Designing an antibody Fv against a DUF2007 domain-containing protein

The target is a bacterial DUF2007 domain-containing protein, possibly represented here by just one domain. The binding site combines a helical surface with neighbouring loops and mixes aromatic, polar and charged side chains.

Target sequence: MKIRPPKRLFWFIKEGTEIDLSDKRQLDMYVQQIMSRGITSDVKGLFDIMSKNELLGSFARIKIFLPSEVRKFWEEALGDTH

Starting Fv: VH: QVQLQESGPGLVKPSETLSLTCTVSGGSILSYNTFWGWIRQPPGKGLEWIGSIFYGVLTNYNPSLKSRVTISVDTSKNQFSLKMNSMTAADTAVYYCARFLAVTRGGGRPSKSMYFDYWGQGTLVTVSS VL: QSALTQPPSVSGAPGQRVAISCTGSSANIGSDFNVHWYQQLPRTAPKLLIYGNNKRPSGVPDRFSGSQSGTSASLVITGLQPEDEADYFCQSWDSSQHANVFGTGTKVTVL

The two are predicted to dock like this:
């Protein structure tokens, strides 16, 4: 699944650049940006394009690279209670 | 603390390809909000940004060098690399690897800015016929 | 490639104030584009001195300060010390080139 990421979060790439969410590294990059720097509409868009199980899989791979407060928030939102 | 170390040949023949590696310790090359890349400085001259890679995926290159440059990662070794084709005497320089961070403005508006907070010690590459 | 313009050199006696200008364009210095500064001592790698126009990383003395106005930025050194003799570079993002750009560099000489 190819998408054009939000310019606000990916300002350093050329306009019209696509990322391929079927590639796990590109998916994890995208999830990491949204979890750490996204606003509410970015987060909602994330749930529109992937299942909770896919998101949990991505989160498990990236959570050690996130700031601790961001990791804790998402652990609460996803891991232990959802 | 993050440390960066360049490795590679100090001498390259004209028309050949430069290949440099940067080994990162004290942090992951996949850390959030972090770019990894290369800067060079010809003897007695200023600094020139070569390019960067974000999350091992998104590359961005200096337009003047883009046709000759590839930056890649090896996540299993926590390393990133520079390849530069078609070297000439004008490419003789000290080559630095560096970590870049994006600046965040207060009030939620992202700034379009990166700064280079950790640098390698540099490696001199001489292009000699 | 366009560079940010700096004076080639400035000088001052110990204890004096020196200022280094960094002149760009609306494509690289302005409200959306921060300016950063690096100190390069002889035969060493550059070191981050100022980021985000005016922020000092830990370990940088408060006699170093930065500011930005319009399409220009300034680095000020007060109480100039002999160890401040170095090359200083500004740097920003250029939106028209999609590239990081450095200033032309300024040698500070302590008299």
């Amino acid at each position: 699944m190819k998408i054009r990421p939000p310019k606000r979060l990916f300002w350093f790439i050329k306009e019209g650049t696509e990322i391929d969410l079927s590639d796990k590294r590109q998916l994890d990059m995208y999830v990491q940006q949204i979890m750490s720097r996204g606003i509410t509409s970015d987060v909602k868009g994330l749930f529109d394009i992937m299942s909770k199980n896919e998101l949990l899989g991505s989160f498990a791979r990236i959570k050690i690279f996130l700031p601790s407060e961001v990791r804790k928030f998402w652990e609460e939102a996803l891991g232990d209670t959802h | 603390q993050v440390q960066l170390q360049e490795s590679g040949p100090g001498l390259v023949k004209p028309s050949e390809t430069l290949s440099l590696t940067c080994t990162v310790s004290g942090g992951s090359i996949l850390s959030y909000n972090t770019f990894w890349g290369w800067i060079r400085q010809p003897p007695g001259k200023g600094l020139e940004w070569i390019g960067s890679i974000f999350y091992g995926v998104l590359t961005n290159y200096n337009p003047s060098l883009k046709s000759r440059v590839t930056i890649s990662v090896d996540t299993s070794k926590n390393q990133f690399s520079l390849k530069m084709n078609s070297m000439t005497a004008a490419d003789t320089a000290v080559y630095y690897c560096a970590r870049f961070l994006a600046v965040t403005r207060g009030g939620g508006r992202p700034s379009k800015s990166m700064y280079f907070d950790y640098w390698g010690q540099g490696t001199l590459v001489t292009v000699s016929s | 490639q366009s560079a940010l313009t700096q004076p080639p050199s400035v000088s001052g006696a110990p204890g004096q104030r020196v200022a280094i200008s960094c002149t760009g364009s609306s494509a690289n210095i302005g409200s959306d584009f921060n300016v950063h500064w690096y100190q390069q001592l002889p035969r060493t790698a550059p070191k981050l001195l100022i980021y985000g126009n005016n922020k000092r990383p830990s370990g940088v003395p408060d006699r170093f300060s930065g500011s930005q106005s319009g399409t220009s930025a300034s680095l000020v050194i007060t109480g100039l010390q002999p160890e401040d003799e170095a090359d200083y570079f500004c740097q920003s993002w250029d939106s028209s080139q999609h590239a990081n750009v450095f200033g032309t560099g300024t040698k500070v000489t302590v008299l």

All structures and binding effects here are computational predictions, with no experimental measurements behind them. Numbering is sequential along each chain. Antibody residues are marked VH or VL, and unmarked residues belong to the target.

At the start, CDR-H1 lies near target Phe65 and Pro67, CDR-H2 covers the helix around Met29, and CDR-H3 and CDR-L3 meet the loop bearing Trp11 and Phe12. Each trial mutates the baseline, the best design so far, and is compared with it. Mutations are kept only when predicted binding improves.

1. VH Gly56Ala + VH Lys112Tyr + VL Trp93Phe leaves predicted binding essentially unchanged. The alanine rests against target Arg25, and the tyrosine takes over the lysine's contact with Trp11. The smaller ring at VL 93 loses hold of Trp11 and Phe12, so gains and losses may cancel.

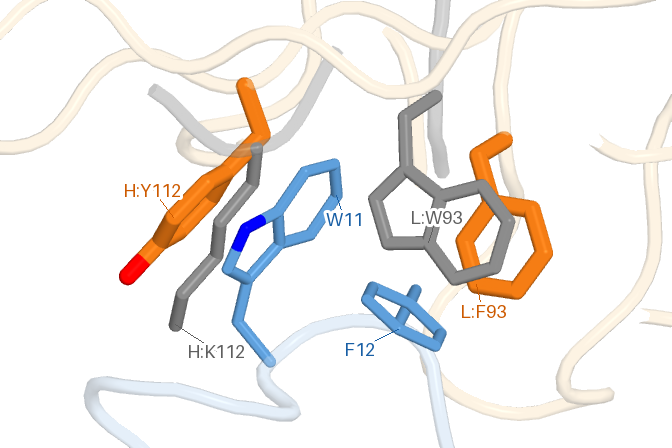
VH Lys112Tyr and VL Trp93Phe beside target Trp11 and Phe12, with old side chains gray, new ones orange and target residues blue. Each close-up shows one of several predicted models, with close polar atoms joined by dashes; the text follows the consensus of the predictions, so the two can differ.

2. With VH Phe54Ile + VH Ser113Ala + VL Trp93Phe, predicted binding stays about the same. VH Ile54 in CDR-H2 retains target Phe12 but gives up Met29 and Gln33, and VL 93 again disengages. VH 113 only grazes Trp11 either way. New contacts from VH Ala102 and VH Thr104 to Trp11 may compensate.

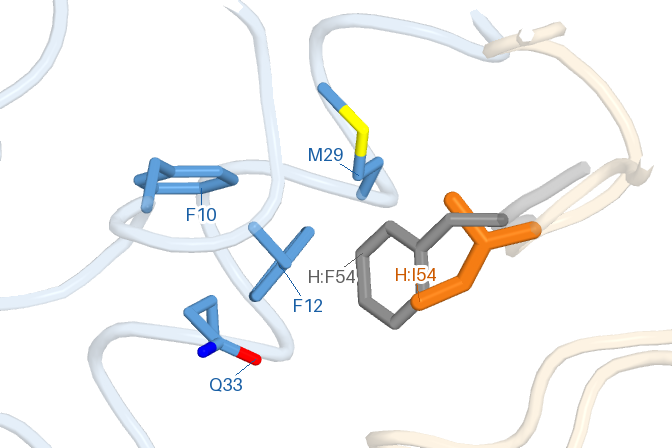
VH Phe54Ile with target Phe10, Phe12, Met29 and Gln33.

3. VH Arg105Gly + VL His98Glu has a negative predicted effect. In CDR-L3, the histidine lies against target Ile13 and Lys14, whereas the glutamate forms a salt bridge with Lys7 and approaches the like-charged Glu15. Lost packing and repulsion may contribute in this arrangement. VH 105 makes no lasting contact, but glycine there could loosen CDR-H3.

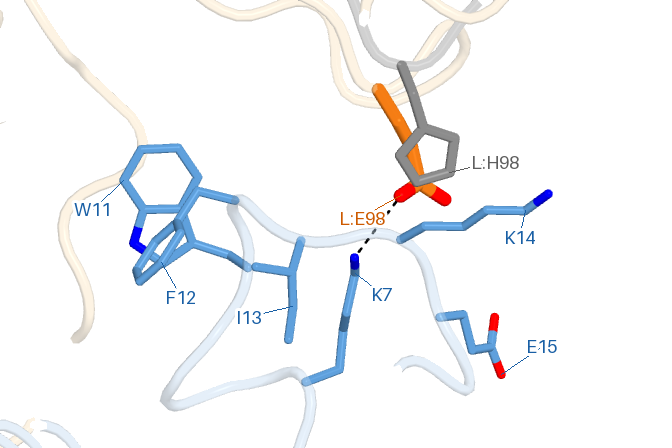
VL His98Glu with target Lys7, Ile13, Lys14 and Glu15.

4. VH Ala102Glu + VL Ile29Ser + VL Ser31Asp improves predicted binding and becomes the baseline. The CDR-H3 alanine scarcely reaches target Trp11. Glutamate lies against it, hydrogen-bonds to it and forms a salt bridge with Arg37, a natural fit for a carboxylate between an indole NH and a positive charge. Neither CDR-L1 position holds the target, making the glutamate the likeliest contributor, although it is not tested alone.

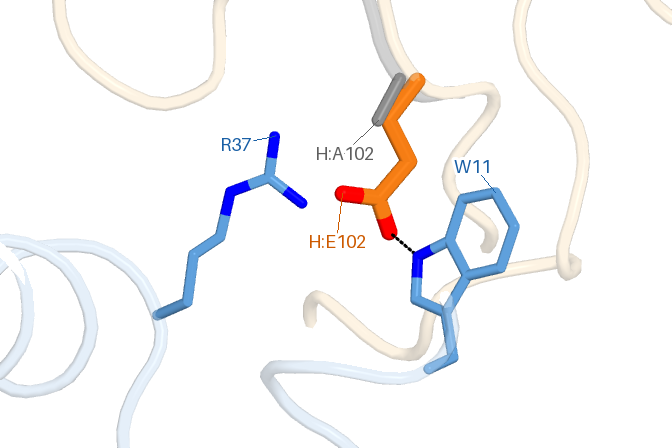
VH Ala102Glu with target Trp11 and Arg37.

5. For VH Ser31Gly + VH Tyr32Arg, the predicted effect is positive, and both enter the baseline. The arginine in CDR-H1 keeps the tyrosine's contact with target Pro67 and exchanges Gln32 for Phe65. VH Asn33 regains a hydrogen bond to Arg37 lost in trial 4, and VH Phe54 reaches Phe10. Glycine adds no contact but may help the loop settle.

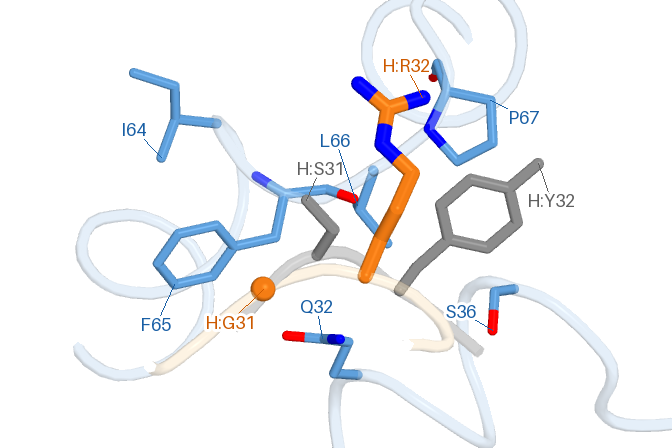
VH Ser31Gly and VH Tyr32Arg with target Gln32, Phe65 and Pro67.

6. VH Arg32Val + VH Val57Tyr + VH Leu58Ala greatly reduces predicted binding. VH Leu58 fits against target Phe10, Phe12, Ile13 and Met29, of which alanine reaches only Ile13. Uncovering this hydrophobic patch plausibly outweighs the new hydrogen bond from VH Tyr57 to Gln26. VH Val32 also gives up Pro67 while adding Gln32 and Leu66.

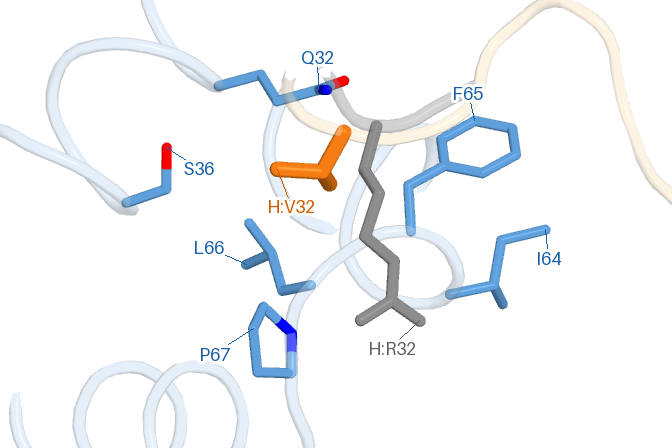
VH Arg32Val with target Gln32, Phe65, Leu66 and Pro67.

7. After VH Asn60Leu + VH Lys112Asn, predicted binding is sharply reduced. The variant cannot be placed reliably on the target, so only the old contacts offer clues. VH Asn60 hydrogen-bonds to the backbone of Phe12, which a leucine side chain cannot do. VH Lys112 lies against Trp11, which the shorter asparagine may miss.

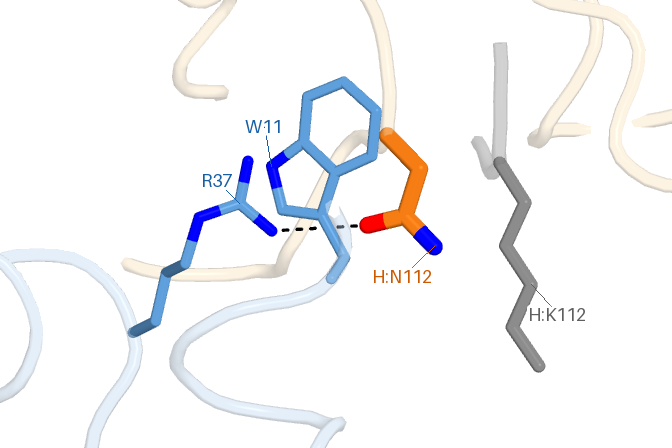
VH Lys112Asn with target Trp11 and Arg37.

8. VH Arg32Tyr + VH Phe100Gly gives improved predicted binding and is carried forward as the baseline. The restored tyrosine contacts target Ser36 and Pro67, where arginine meets Phe65 and Pro67. VH 100 has no stable target contact in either form, yet VH Phe35 now reaches Trp11. Removing a bulky CDR-H3 ring may let its neighbours repack.

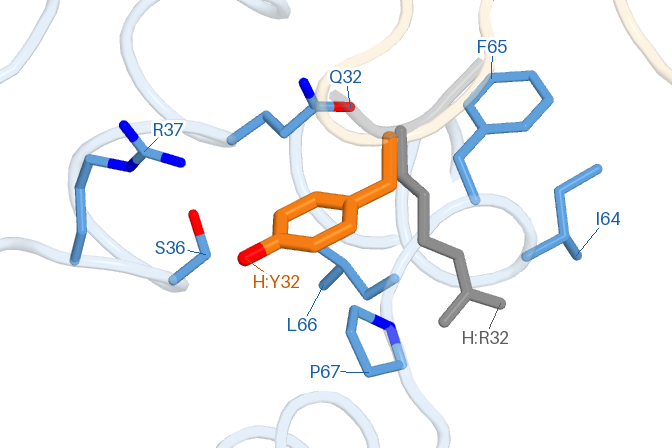
VH Arg32Tyr with target Ser36, Phe65 and Pro67.

9. The predicted effect of VH Tyr32Trp + VH Phe35Trp is strongly negative. In the baseline, these CDR-H1 rings sit against target Ser36 and Pro67, and Trp11 and Phe12, respectively. Tryptophan may be too bulky at one or both sites, but the modelled complex is too uncertain to show new contacts.

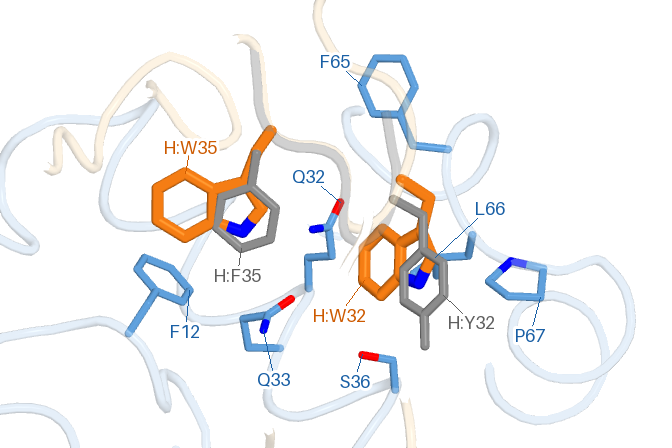
VH Tyr32Trp and VH Phe35Trp, overlaid on the baseline pose, with target Phe12, Ser36 and Pro67.

10. With VH Phe54Ile + VH Tyr55His, predicted binding is much reduced. VH Tyr55 spans target Arg25, Asp28, Met29 and Gln32 along the helix, while histidine holds only Met29. Isoleucine keeps only Phe12, and the antibody shifts. Since VH Phe54Ile is tolerated in trial 2, suspicion falls on the histidine or on shrinking both neighbours together.

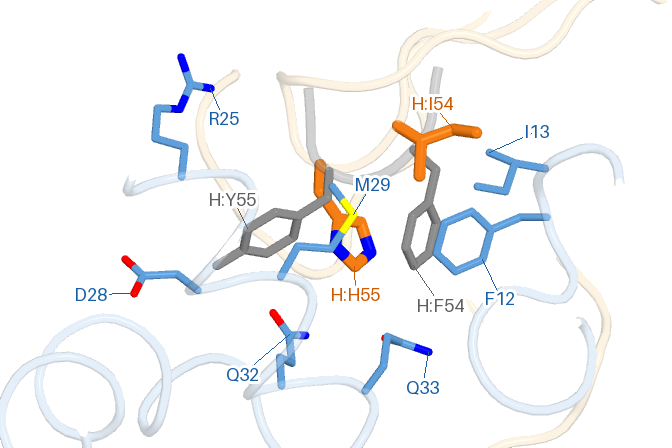
VH Phe54Ile and VH Tyr55His with target Phe12, Arg25, Asp28, Met29 and Gln32.

11. VH Lys112Met + VL His98Glu makes no appreciable difference to predicted binding. Methionine preserves the contact with target Trp11. The glutamate loses the histidine's hydrogen bond to the Ile13 backbone, but pairs with both Lys7 and Lys14 and, unlike in trial 3, lies against Ile13 and Lys14. Salt bridges may only repay the cost of stripping water from their charges.

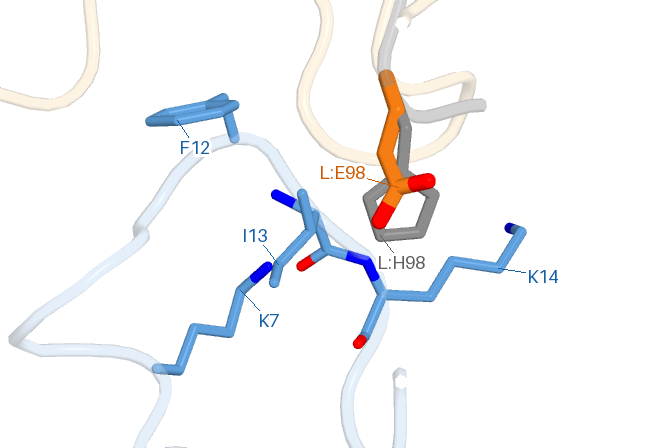
VL His98Glu with target Lys7, Phe12, Ile13 and Lys14.

12. VH Phe35Met + VL Trp93Leu + VL His98Trp has a large negative predicted effect. VH Met35 keeps target Phe12 but loses Trp11, and VL Leu93 loses both. VL Trp98 reaches Lys7, Trp11 and Lys14 but lacks the bond to the Ile13 backbone. Because VL 93 disengages without net cost in trials 1 and 2, removing two rings around Trp11 at once may be what matters.

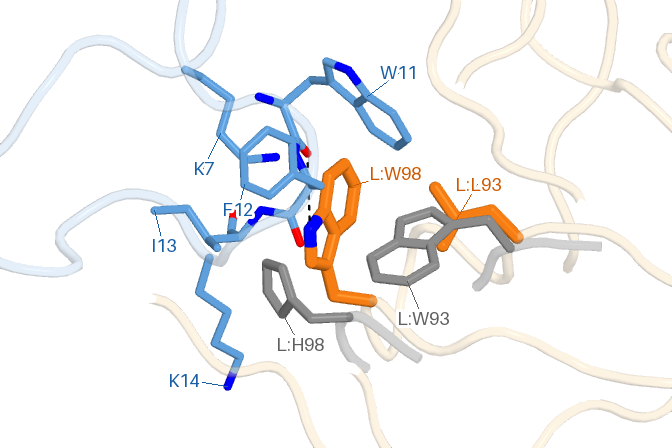
VL Trp93Leu and VL His98Trp with target Lys7, Trp11, Phe12, Ile13 and Lys14.

13. VH Gly56Val + VH Leu58Asn + VL His98Tyr reduces predicted binding. Valine touches target Arg25 but loses the glycine's backbone hydrogen bond to it. The polar asparagine gives up Phe10 and Met29, which, with trial 6, suggests that VH 58 needs hydrophobic bulk. VL Tyr98 gains Phe12 and a hydrogen bond to the Glu15 backbone, apparently too little to compensate.

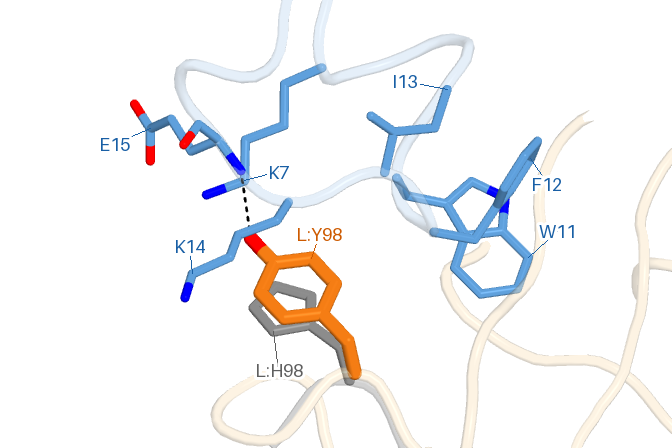
VL His98Tyr with target Phe12, Ile13, Lys14 and Glu15.

14. For VH Tyr32Phe + VH Tyr55Val, predicted binding is greatly reduced. Valine retains target Met29 and bonds to Arg25 through its own backbone, but no longer reaches Asp28 or Gln32. VH Phe32 moves onto those residues, leaving Ser36 and Pro67. Borrowing a CDR-H1 ring seems a poor substitute for VH Tyr55.

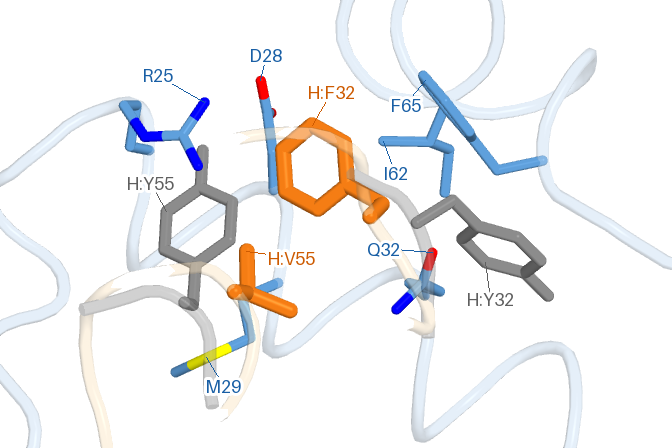
VH Tyr32Phe and VH Tyr55Val with target Asp28, Met29, Gln32 and Phe65, the baseline antibody overlaid on the new pose.

15. The predicted effect of VH Ser28Gly + VH Leu30Tyr + VH Tyr55Gly is negative. VH Gly28 loses target Phe65, and VH Gly55 merely brushes the helix. VH Tyr30 keeps the leucine's contact with Phe65 while adding packing and a hydrogen bond to Arg25. This may explain why the loss is milder than in trials 10 and 14.

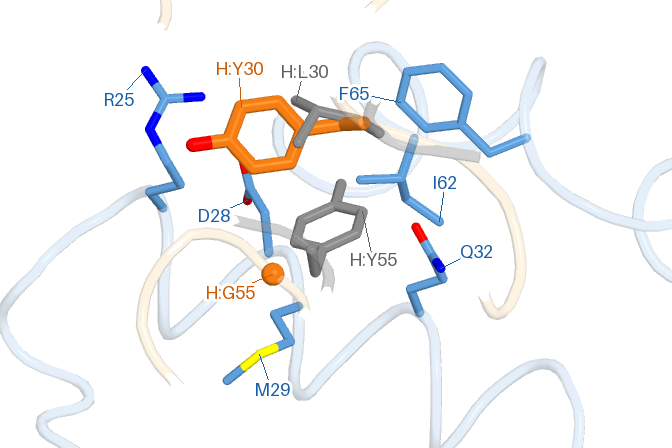
VH Leu30Tyr and VH Tyr55Gly with target Arg25, Met29 and Phe65.

16. VH Tyr55Arg + VH Glu102Ile strongly reduces predicted binding. Arginine still covers target Asp28, Met29 and Gln32, hydrogen-bonding to the last, but loses the like-charged Arg25. Isoleucine touches Trp11 but can supply neither the hydrogen bond to it nor the salt bridge with Arg37. Either mutation could account for the loss.

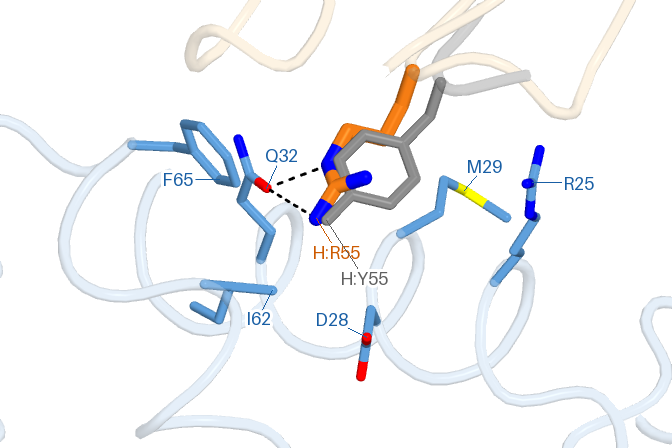
VH Tyr55Arg with target Arg25, Asp28, Met29 and Gln32.

17. With VH Gly31Ala + VH Asn33Ser + VH Tyr55Ile, the predicted effect is strongly negative. Alanine makes no lasting contact, and the shorter serine loses the hydrogen bond to target Arg37. Isoleucine meets Phe12 and Met29 instead of spanning the helix. As in trial 10, the antibody shifts and VH Tyr32 leaves Ser36 and Pro67, suggesting that VH Tyr55 helps set the orientation.

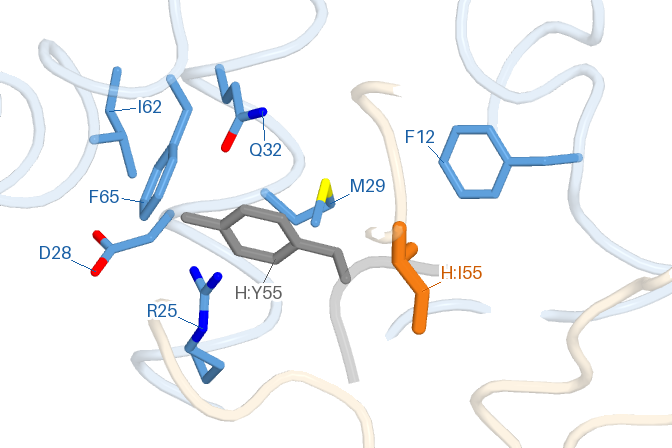
VH Tyr55Ile with target Phe12, Arg25, Asp28, Met29 and Gln32.

18. After VH Tyr55Trp + VH Lys112Glu, predicted binding is effectively unchanged. Tryptophan keeps target Arg25, Met29 and Gln32, trades Asp28 for Ile62 and Phe65, and hydrogen-bonds to the Arg25 backbone. Another large aromatic thus appears to serve. VH Glu112 still rests on Trp11, suggesting that reach matters more than charge there.

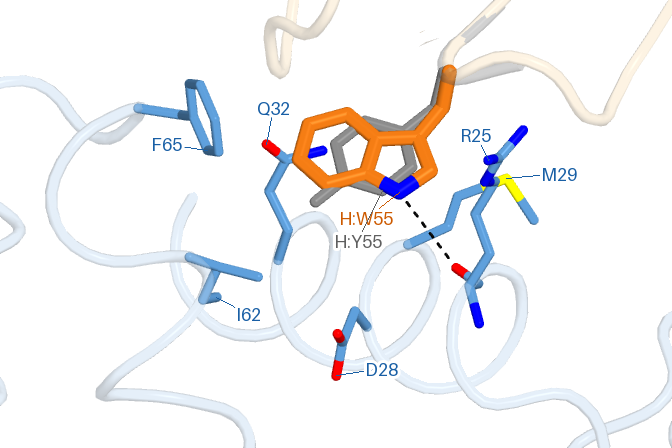
VH Tyr55Trp with target Arg25, Met29, Gln32, Ile62 and Phe65.

The best design overall comes from trial 8, with a confidently modelled interface and predicted binding greatly improved over the start. It carries VH Ser31Gly + VH Phe100Gly + VH Ala102Glu + VL Ile29Ser + VL Ser31Asp, with VH 32 back at its original tyrosine.

Final Fv: VH: QVQLQESGPGLVKPSETLSLTCTVSGGSILGYNTFWGWIRQPPGKGLEWIGSIFYGVLTNYNPSLKSRVTISVDTSKNQFSLKMNSMTAADTAVYYCARGLEVTRGGGRPSKSMYFDYWGQGTLVTVSS VL: QSALTQPPSVSGAPGQRVAISCTGSSANSGDDFNVHWYQQLPRTAPKLLIYGNNKRPSGVPDRFSGSQSGTSASLVITGLQPEDEADYFCQSWDSSQHANVFGTGTKVTVL

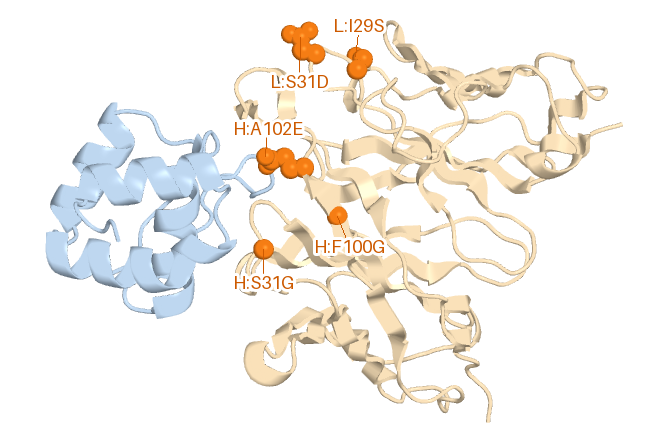
The final complex, with the target pale blue, the antibody pale orange and side chains that differ from the start as orange spheres.

On the target helix, the predictions favor a large aromatic at VH 55, either tyrosine or tryptophan. Beside it they favor hydrophobic cover for Phe10, Phe12 and Met29, supplied by VH Phe54 and VH Leu58. Around Trp11, they favor phenylalanine at VH 35 and a glutamate at VH 102 that also pairs with Arg37. Hydrogen bonds from VH Asn33, VH Asn60 and the VH Gly56 backbone round out the interface, while glycines at VH 31 and VH 100 may help indirectly. There is more latitude at VH 112, where lysine, methionine, tyrosine and glutamate all reach Trp11, and at VL 93, which tolerates phenylalanine.

The predictions disfavor smaller or charged residues at VH 55, small or polar ones at VH 58, tryptophans at both VH 32 and VH 35, and removing the rings at VH 35 and VL 93 together. Extra salt bridges from VL 98 bring no predicted gain. Because every trial combines mutations, these preferences for individual positions remain inferences.